Side-chain changes in a minibinder against a DUF3768 protein

The target is a DUF3768 domain-containing protein from Alphaproteobacteria.

Target sequence: MSLAADLAEAARDEMERACTLAWRQLRELTPWGDTFDGFSPGGREVSFERSYLWEDEPGGDIRVEVHVYEPENYEAGIRLTRVIKRETV

Starting binder sequence: NVEEINVKVTSFVELQREILRAINRHLKAKGRGEGVEIILNVLDETPDGEITVRVVLPAEGLSLVYEVEATVDASLVKEVLKQFAEKLARQ

This is the structural model for those sequences.
Amino acid sequence: MSLAADLAEAARDEMERACTLAWRQLRELTPWGDTFDGFSPGGREVSFERSYLWEDEPGGDIRVEVHVYEPENYEAGIRLTRVIKRETV
Amino acid sequence: NVEEINVKVTSFVELQREILRAINRHLKAKGRGEGVEIILNVLDETPDGEITVRVVLPAEGLSLVYEVEATVDASLVKEVLKQFAEKLARQ
């Protein structure tokens, strides 16, 4: 598996986990995030940055970001984003 | 000792990302962190809505200063800085 494909799969897996939370739960985490280490599906040592940010304004839609990178190569990492719409009900 | 990191951003998302990065760098380095104070301030605000946000992450023997210059609505910045400070206080 290529580096890019491996990092992308790692990021997708983490994004799916983060987005199991509903907007109201994500609201309590926003703005915030953390960094943690792990392994990619291809067995590479990687670092994850997972964040929850306000997309346009505090209290609105939430931008979930996952950045996966090799520790020595931050800029060459893969970043995924997903916007979770504020609940209307 | 002061190490200064300067970043210029033009979006609300970028501002938040850079503030969070500075905070996480500090918390990751804070093994023994008693007495460490993180300061999140708007330093300058122009009539055009440009602002400078200063994140000061002092540690024993070294102060890390993270300055973010942003072209973002100041009211949004002030509110999000308050929220970051509240979360940080619970660490």

Every structure and outcome described here is predicted by computation rather than measured.

The first mutant, L27W with L76T, comes out about level with the starting design, which remains the incumbent, the best design so far. Binder W27 rests against target W32, which the leucine only grazed, while position 76 trades target E57 for P58. Neither change is kept.

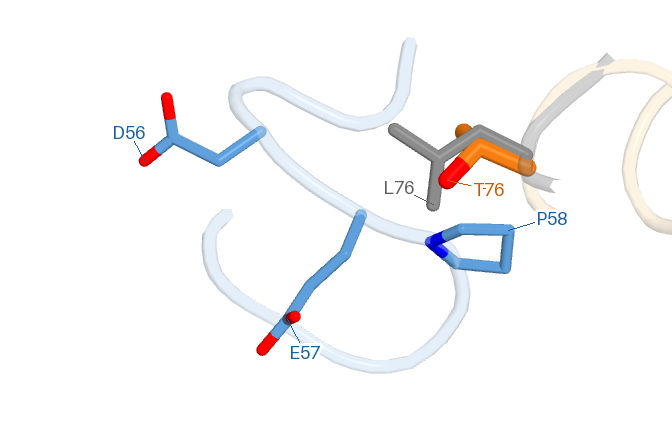
L76T near target D56, E57 and P58, with the old side chain gray, the new one orange and target residues blue. Only one of the repeated predictions is pictured each time, with dashes for its possible hydrogen bonds; a bond that most other predictions lack is treated as absent in the text.

F12L with V13L is also computed to be neutral and is dropped. Leucine at 12 keeps target E57 and P58 but no longer reaches W54 or D56. Position 13 stays beside target R63 and exchanges E55 for L53, a hydrophobic contact that may offset the missing ring.

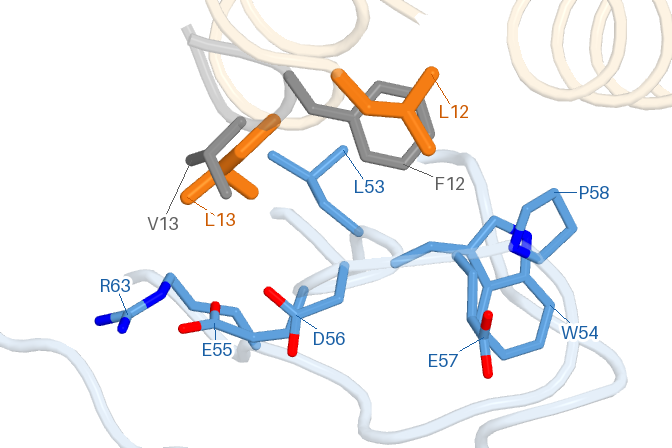
F12L and V13L beside target L53 through P58 and R63.

R17K with K87Y comes out behind in the prediction. Lysine at 17 preserves the salt bridge to target E65, but tyrosine at 87 gives up a hydrogen bond to the backbone of target E28. That bond may matter, though the paired changes cannot be judged separately.

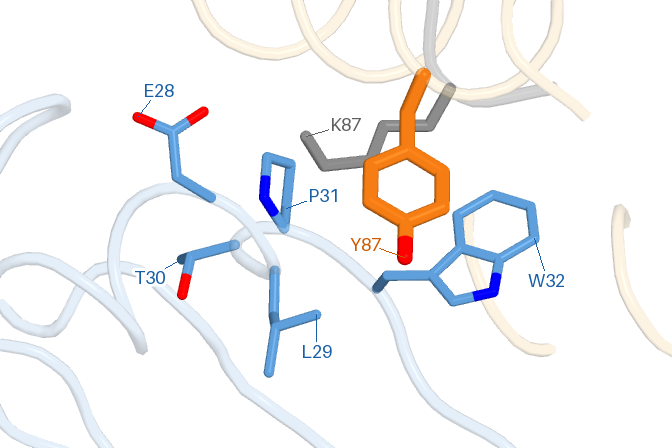
K87Y beside target E28 through W32.

The pair F84P and K87R is computed to be strongly unfavorable. Proline removes the ring that lay against target P31 and W32 and, lacking a backbone NH, probably disturbs the binder's second helix. Arginine at 87 keeps target W32 but loses E28 and L29.

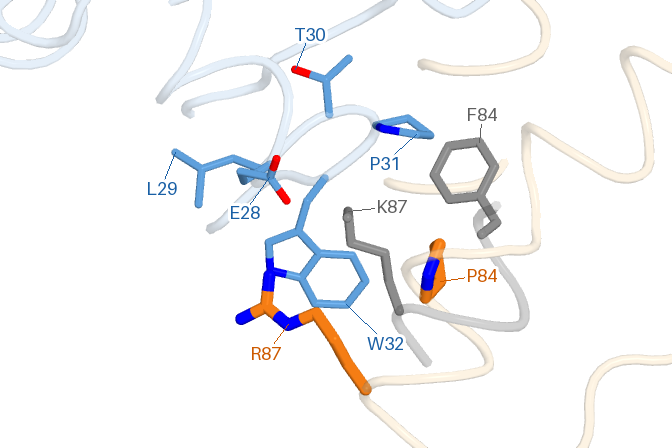
F84P and K87R near target E28, L29, P31 and W32.

V56E with L76A comes out ahead in the prediction, and both changes pass into the new incumbent. The small alanine touches target P58, where leucine touched E57. Binder position 56, on a strand, has no lasting contact with the target before or after. These contacts do not reveal which change is responsible.

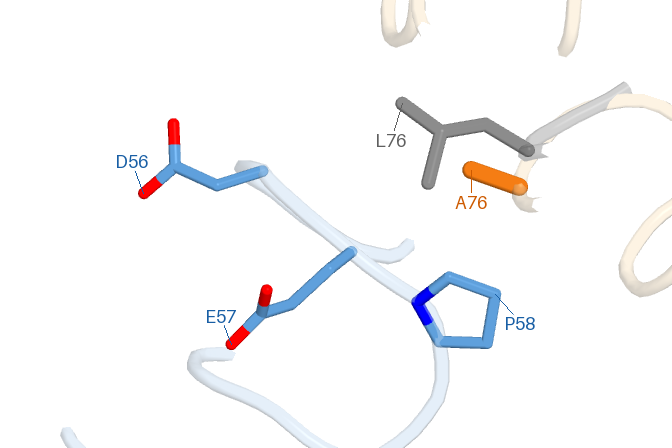
L76A next to target D56, E57 and P58.

N24R with K28R is computed to be favorable, so this mutant takes over as incumbent. Binder N24 only skimmed target G33, D34 and T35. The long arginine, rich in hydrogen-bond donors, bonds to target T35 and S51 and to the backbones of D34 and R50, and forms a salt bridge with E49. Binder R21 also switches from target Y74 to a salt bridge with E75. Since binder R28 makes no consistent contact, position 24 is the likelier source of the gain, although it is not tested alone.

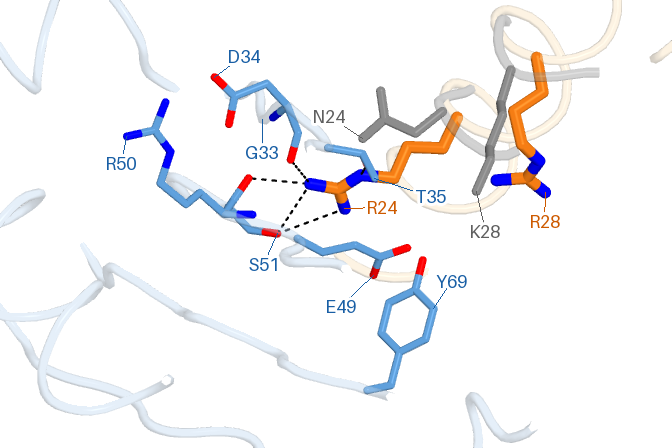
N24R and K28R with target D34, T35, E49, R50 and S51.

With L20I and A76K, the prediction falls far behind. Binder L20 fitted against target W32, G33 and S51, whereas isoleucine, which branches closer to the backbone, reaches only W32. Lysine at 76 gains a hydrogen bond to the backbone of target D56, but binder F84 and K87 both lose target W32, suggesting a wider shift in the fit.

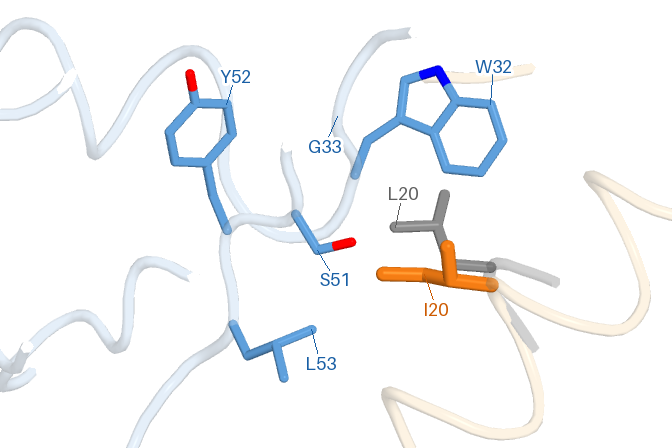
L20I among target W32, G33 and S51.

L27R with L88F likewise comes out far behind. Arginine at 27 only brushes target G33, and phenylalanine at 88 meets target W32 as leucine did. The losses lie elsewhere: binder L20, R21 and I23 part from target S51, E75 and W32, respectively. The larger side chains may displace the first helix.

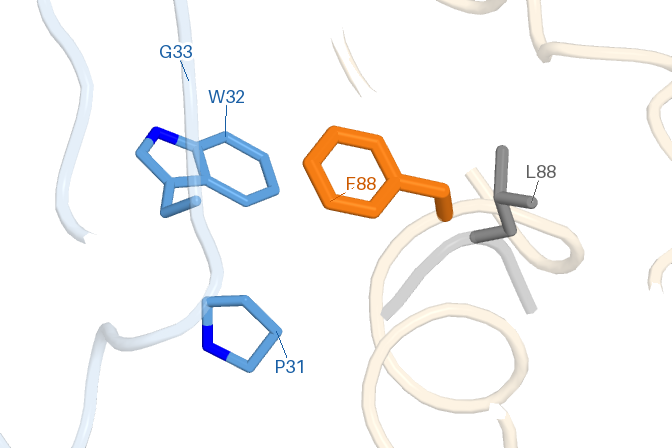
L88F beside target P31, W32 and G33.

N6D with V13S makes little difference to the prediction, and the incumbent stays. Binder position 6 lies outside the interface. Serine at 13 all but loses valine's contacts with target E55 and R63, which suggests that they contribute little.

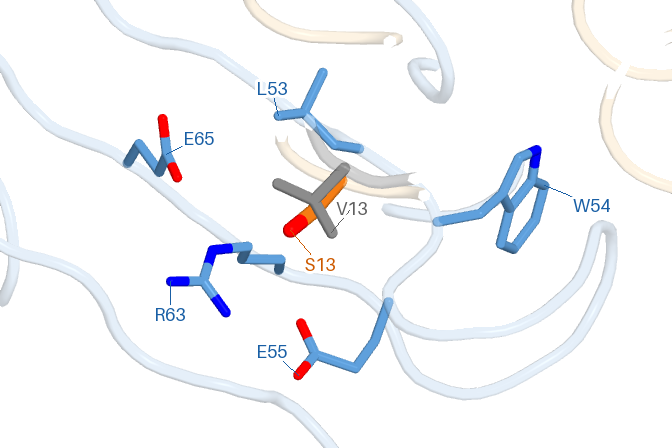
V13S near target L53, W54, E55 and R63.

Combining L27H and E79R is computed to be highly unfavorable. Histidine at 27 settles against target W32 and binder position 79 keeps target P58, while binder A76 loses that proline and binder K87 loses target T30. Such modest shifts do not explain so large a drop.

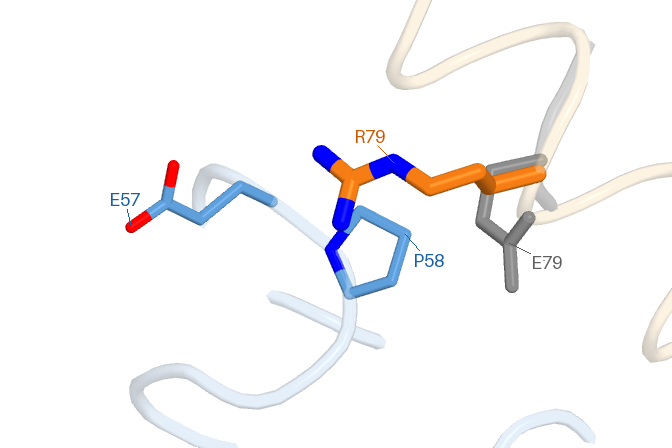
The binder's E79R change beside target E57 and P58.

The mutant carrying F12L and A76K lands far behind in the prediction. Position 12, which spanned target W54, D56, E57 and P58, retains only E57, and lysine at 76 again bonds to the backbone of target D56. F12L was tolerated earlier alongside V13L, so the cost may come from the lysine or from altering two residues that face the same target loop.

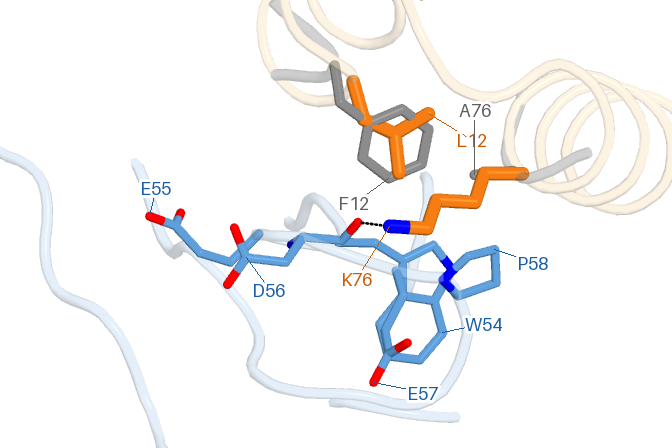
F12L and A76K along target W54 through P58.

F12K with R24L is computed to be unfavorable. Lysine at 12 forms salt bridges with target D56 and E57 but abandons W54 and P58. Leucine at 24 lies against target G33, D34 and T35, yet its side chain can make none of arginine's polar bonds. The new charge pairs apparently fail to repay these losses.

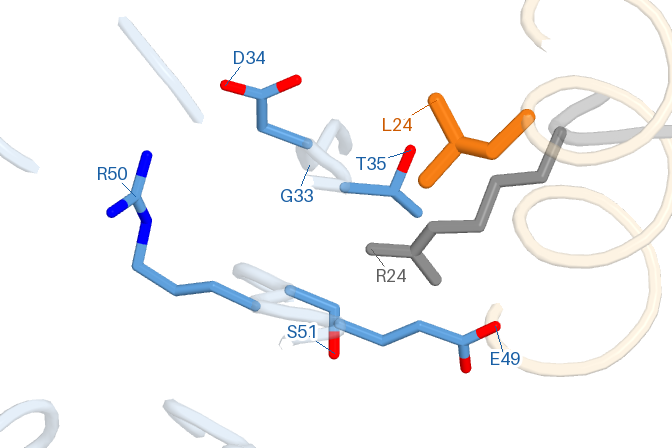
R24L with target G33 through T35 and E49 through S51.

L20S with L27E comes out behind the incumbent. Serine gains a hydrogen bond to the backbone of target G33 but gives up leucine's close fit against W32 and S51, while position 27 stays at the fringe of target W32. Binder R24 also loses its bonds to the target backbone, so L20 may help hold it in place.

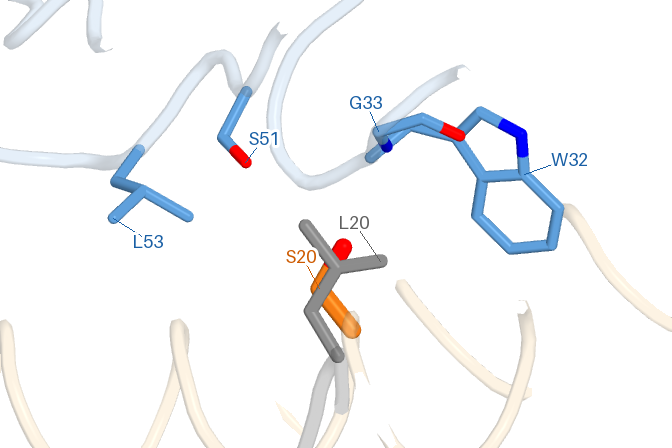
L20S facing target W32, G33, S51 and L53.

For V13F with K87L, the computed result is unfavorable. Phenylalanine at 13 reaches target L53, R63 and E65, but binder L20 loses target G33 and S51, perhaps because the ring props the helix away. Leucine at 87 keeps target P31 and W32 but cannot donate lysine's hydrogen bond to target E28.

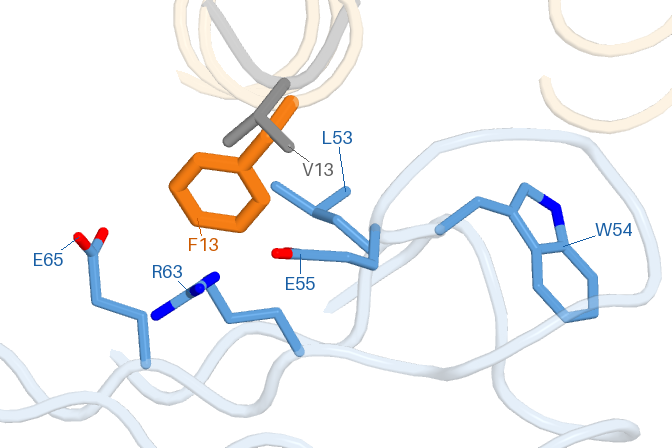
V13F among target L53, E55, R63 and E65.

A76K with V80W falls behind in the prediction. The lysine bonds to the backbone of target D56, and tryptophan touches only target P31, as valine did. Meanwhile binder L20, I23 and R24 lose contacts with target G33, W32 and D34, respectively. Added bulk on the second helix may be loosening the first.

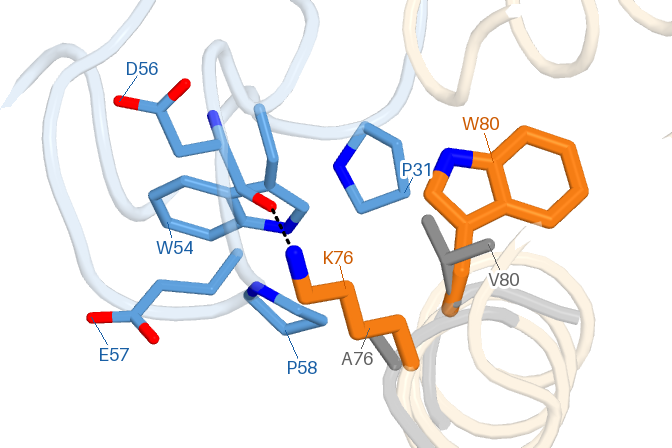
A76K and V80W near target P31, W54 and D56 through P58.

H26F with A76H comes out roughly even with the incumbent and is not retained. Binder position 26 engages the target in neither form, and histidine at 76 contacts both target E57 and P58. A larger residue can evidently fit here, so size alone seems a poor explanation for the lysine mutants.

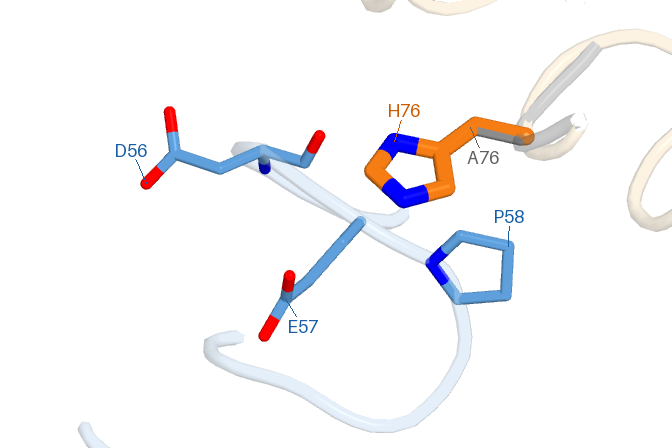
A76H alongside target D56, E57 and P58.

Together, F84Y and L88Y are computed to be unfavorable. Both tyrosines maintain contact with target W32, and binder Y84 adds a hydrogen bond to the backbone of target P31. However, binder K87 loses target T30 and P31, and binder A76 loses target P58. The tyrosines may be too bulky or polar for this patch.

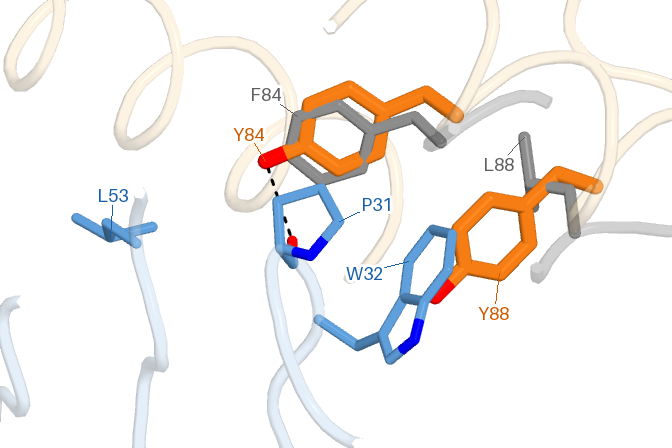
F84Y and L88Y around target P31, W32 and L53.

L20P with A76L comes out behind in the prediction. Proline keeps only target W32 among the partners of binder L20 and may distort the first helix, where I23 and R21 lose target W32 and E75. Position 76 returns to its starting leucine and to target E57.

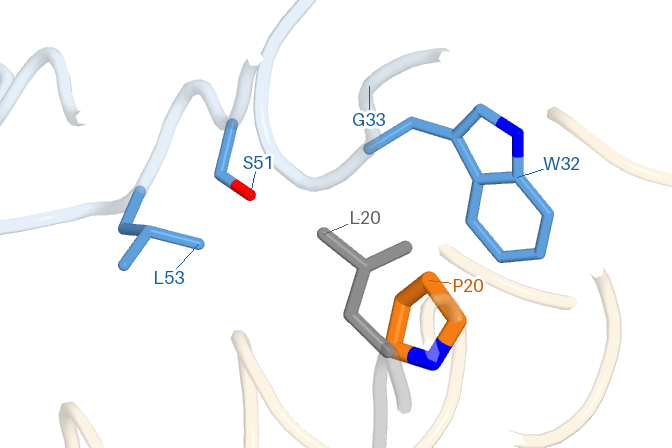
L20P opposite target W32, G33, S51 and L53.

R21L with K87L is computed to be unfavorable. Leucine at 21 forfeits the salt bridge with target E75 and scarcely reaches E49 and Y74, while leucine at 87 loses the bond to the backbone of target E28. Either polar loss could account for the result.

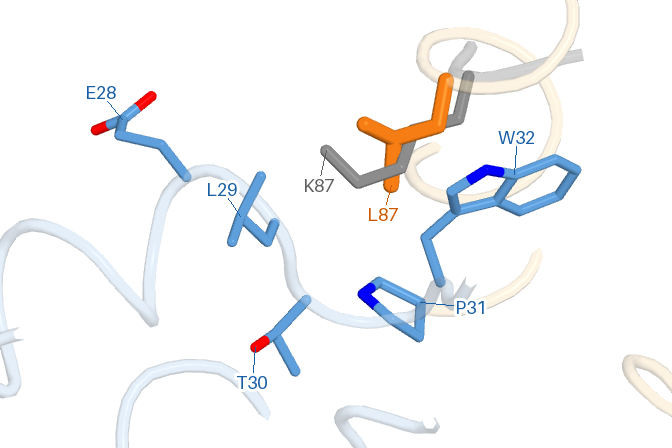
K87L next to target E28 through W32.

The best design overall is the incumbent carrying N24R, K28R, V56E and L76A. It comes out far ahead of the start, with a confidently predicted interface.

Final binder sequence: NVEEINVKVTSFVELQREILRAIRRHLRAKGRGEGVEIILNVLDETPDGEITVRVELPAEGLSLVYEVEATVDASAVKEVLKQFAEKLARQ

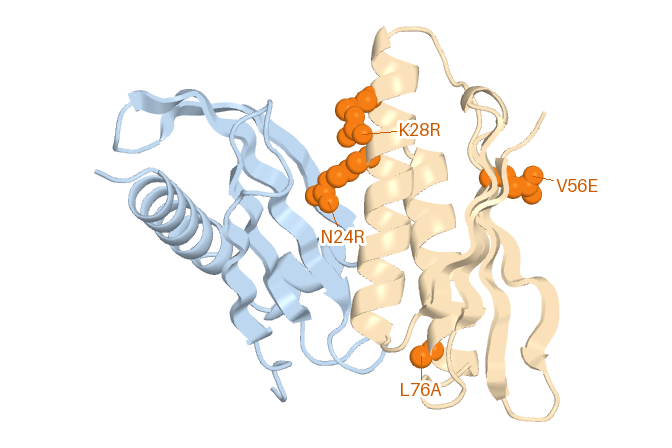
The final complex, with the target pale blue, the binder pale orange and the side chains changed from the start as orange spheres.

The predictions favor a binder whose two helices surround target P31 and W32 with hydrophobic side chains, here L20, I23, V80, F84 and L88. Leucine appears best suited to binder position 20, where mutants with isoleucine, serine or proline all fall behind. Binder F12 covers target W54 and the loop after it, though leucine is tolerated in one setting, and binder Q16 and Q83, never varied, hydrogen-bond to target W54.

Around this core, the predictions favor long, positively charged side chains with specific partners: binder R24 for target E49 and the nearby polar groups, R17 for target E65, R21 for target E75 and K87 for the backbone of target E28. Binder position 76 accommodates alanine or histidine, and position 13 accepts valine, leucine or serine.

Because every mutant pairs two changes, these preferences remain inferences. The predictions argue against proline in the binder's helices, aromatic residues at 88 and lysine at 76, and against gaining a local hydrogen bond at the expense of the fit around target W32.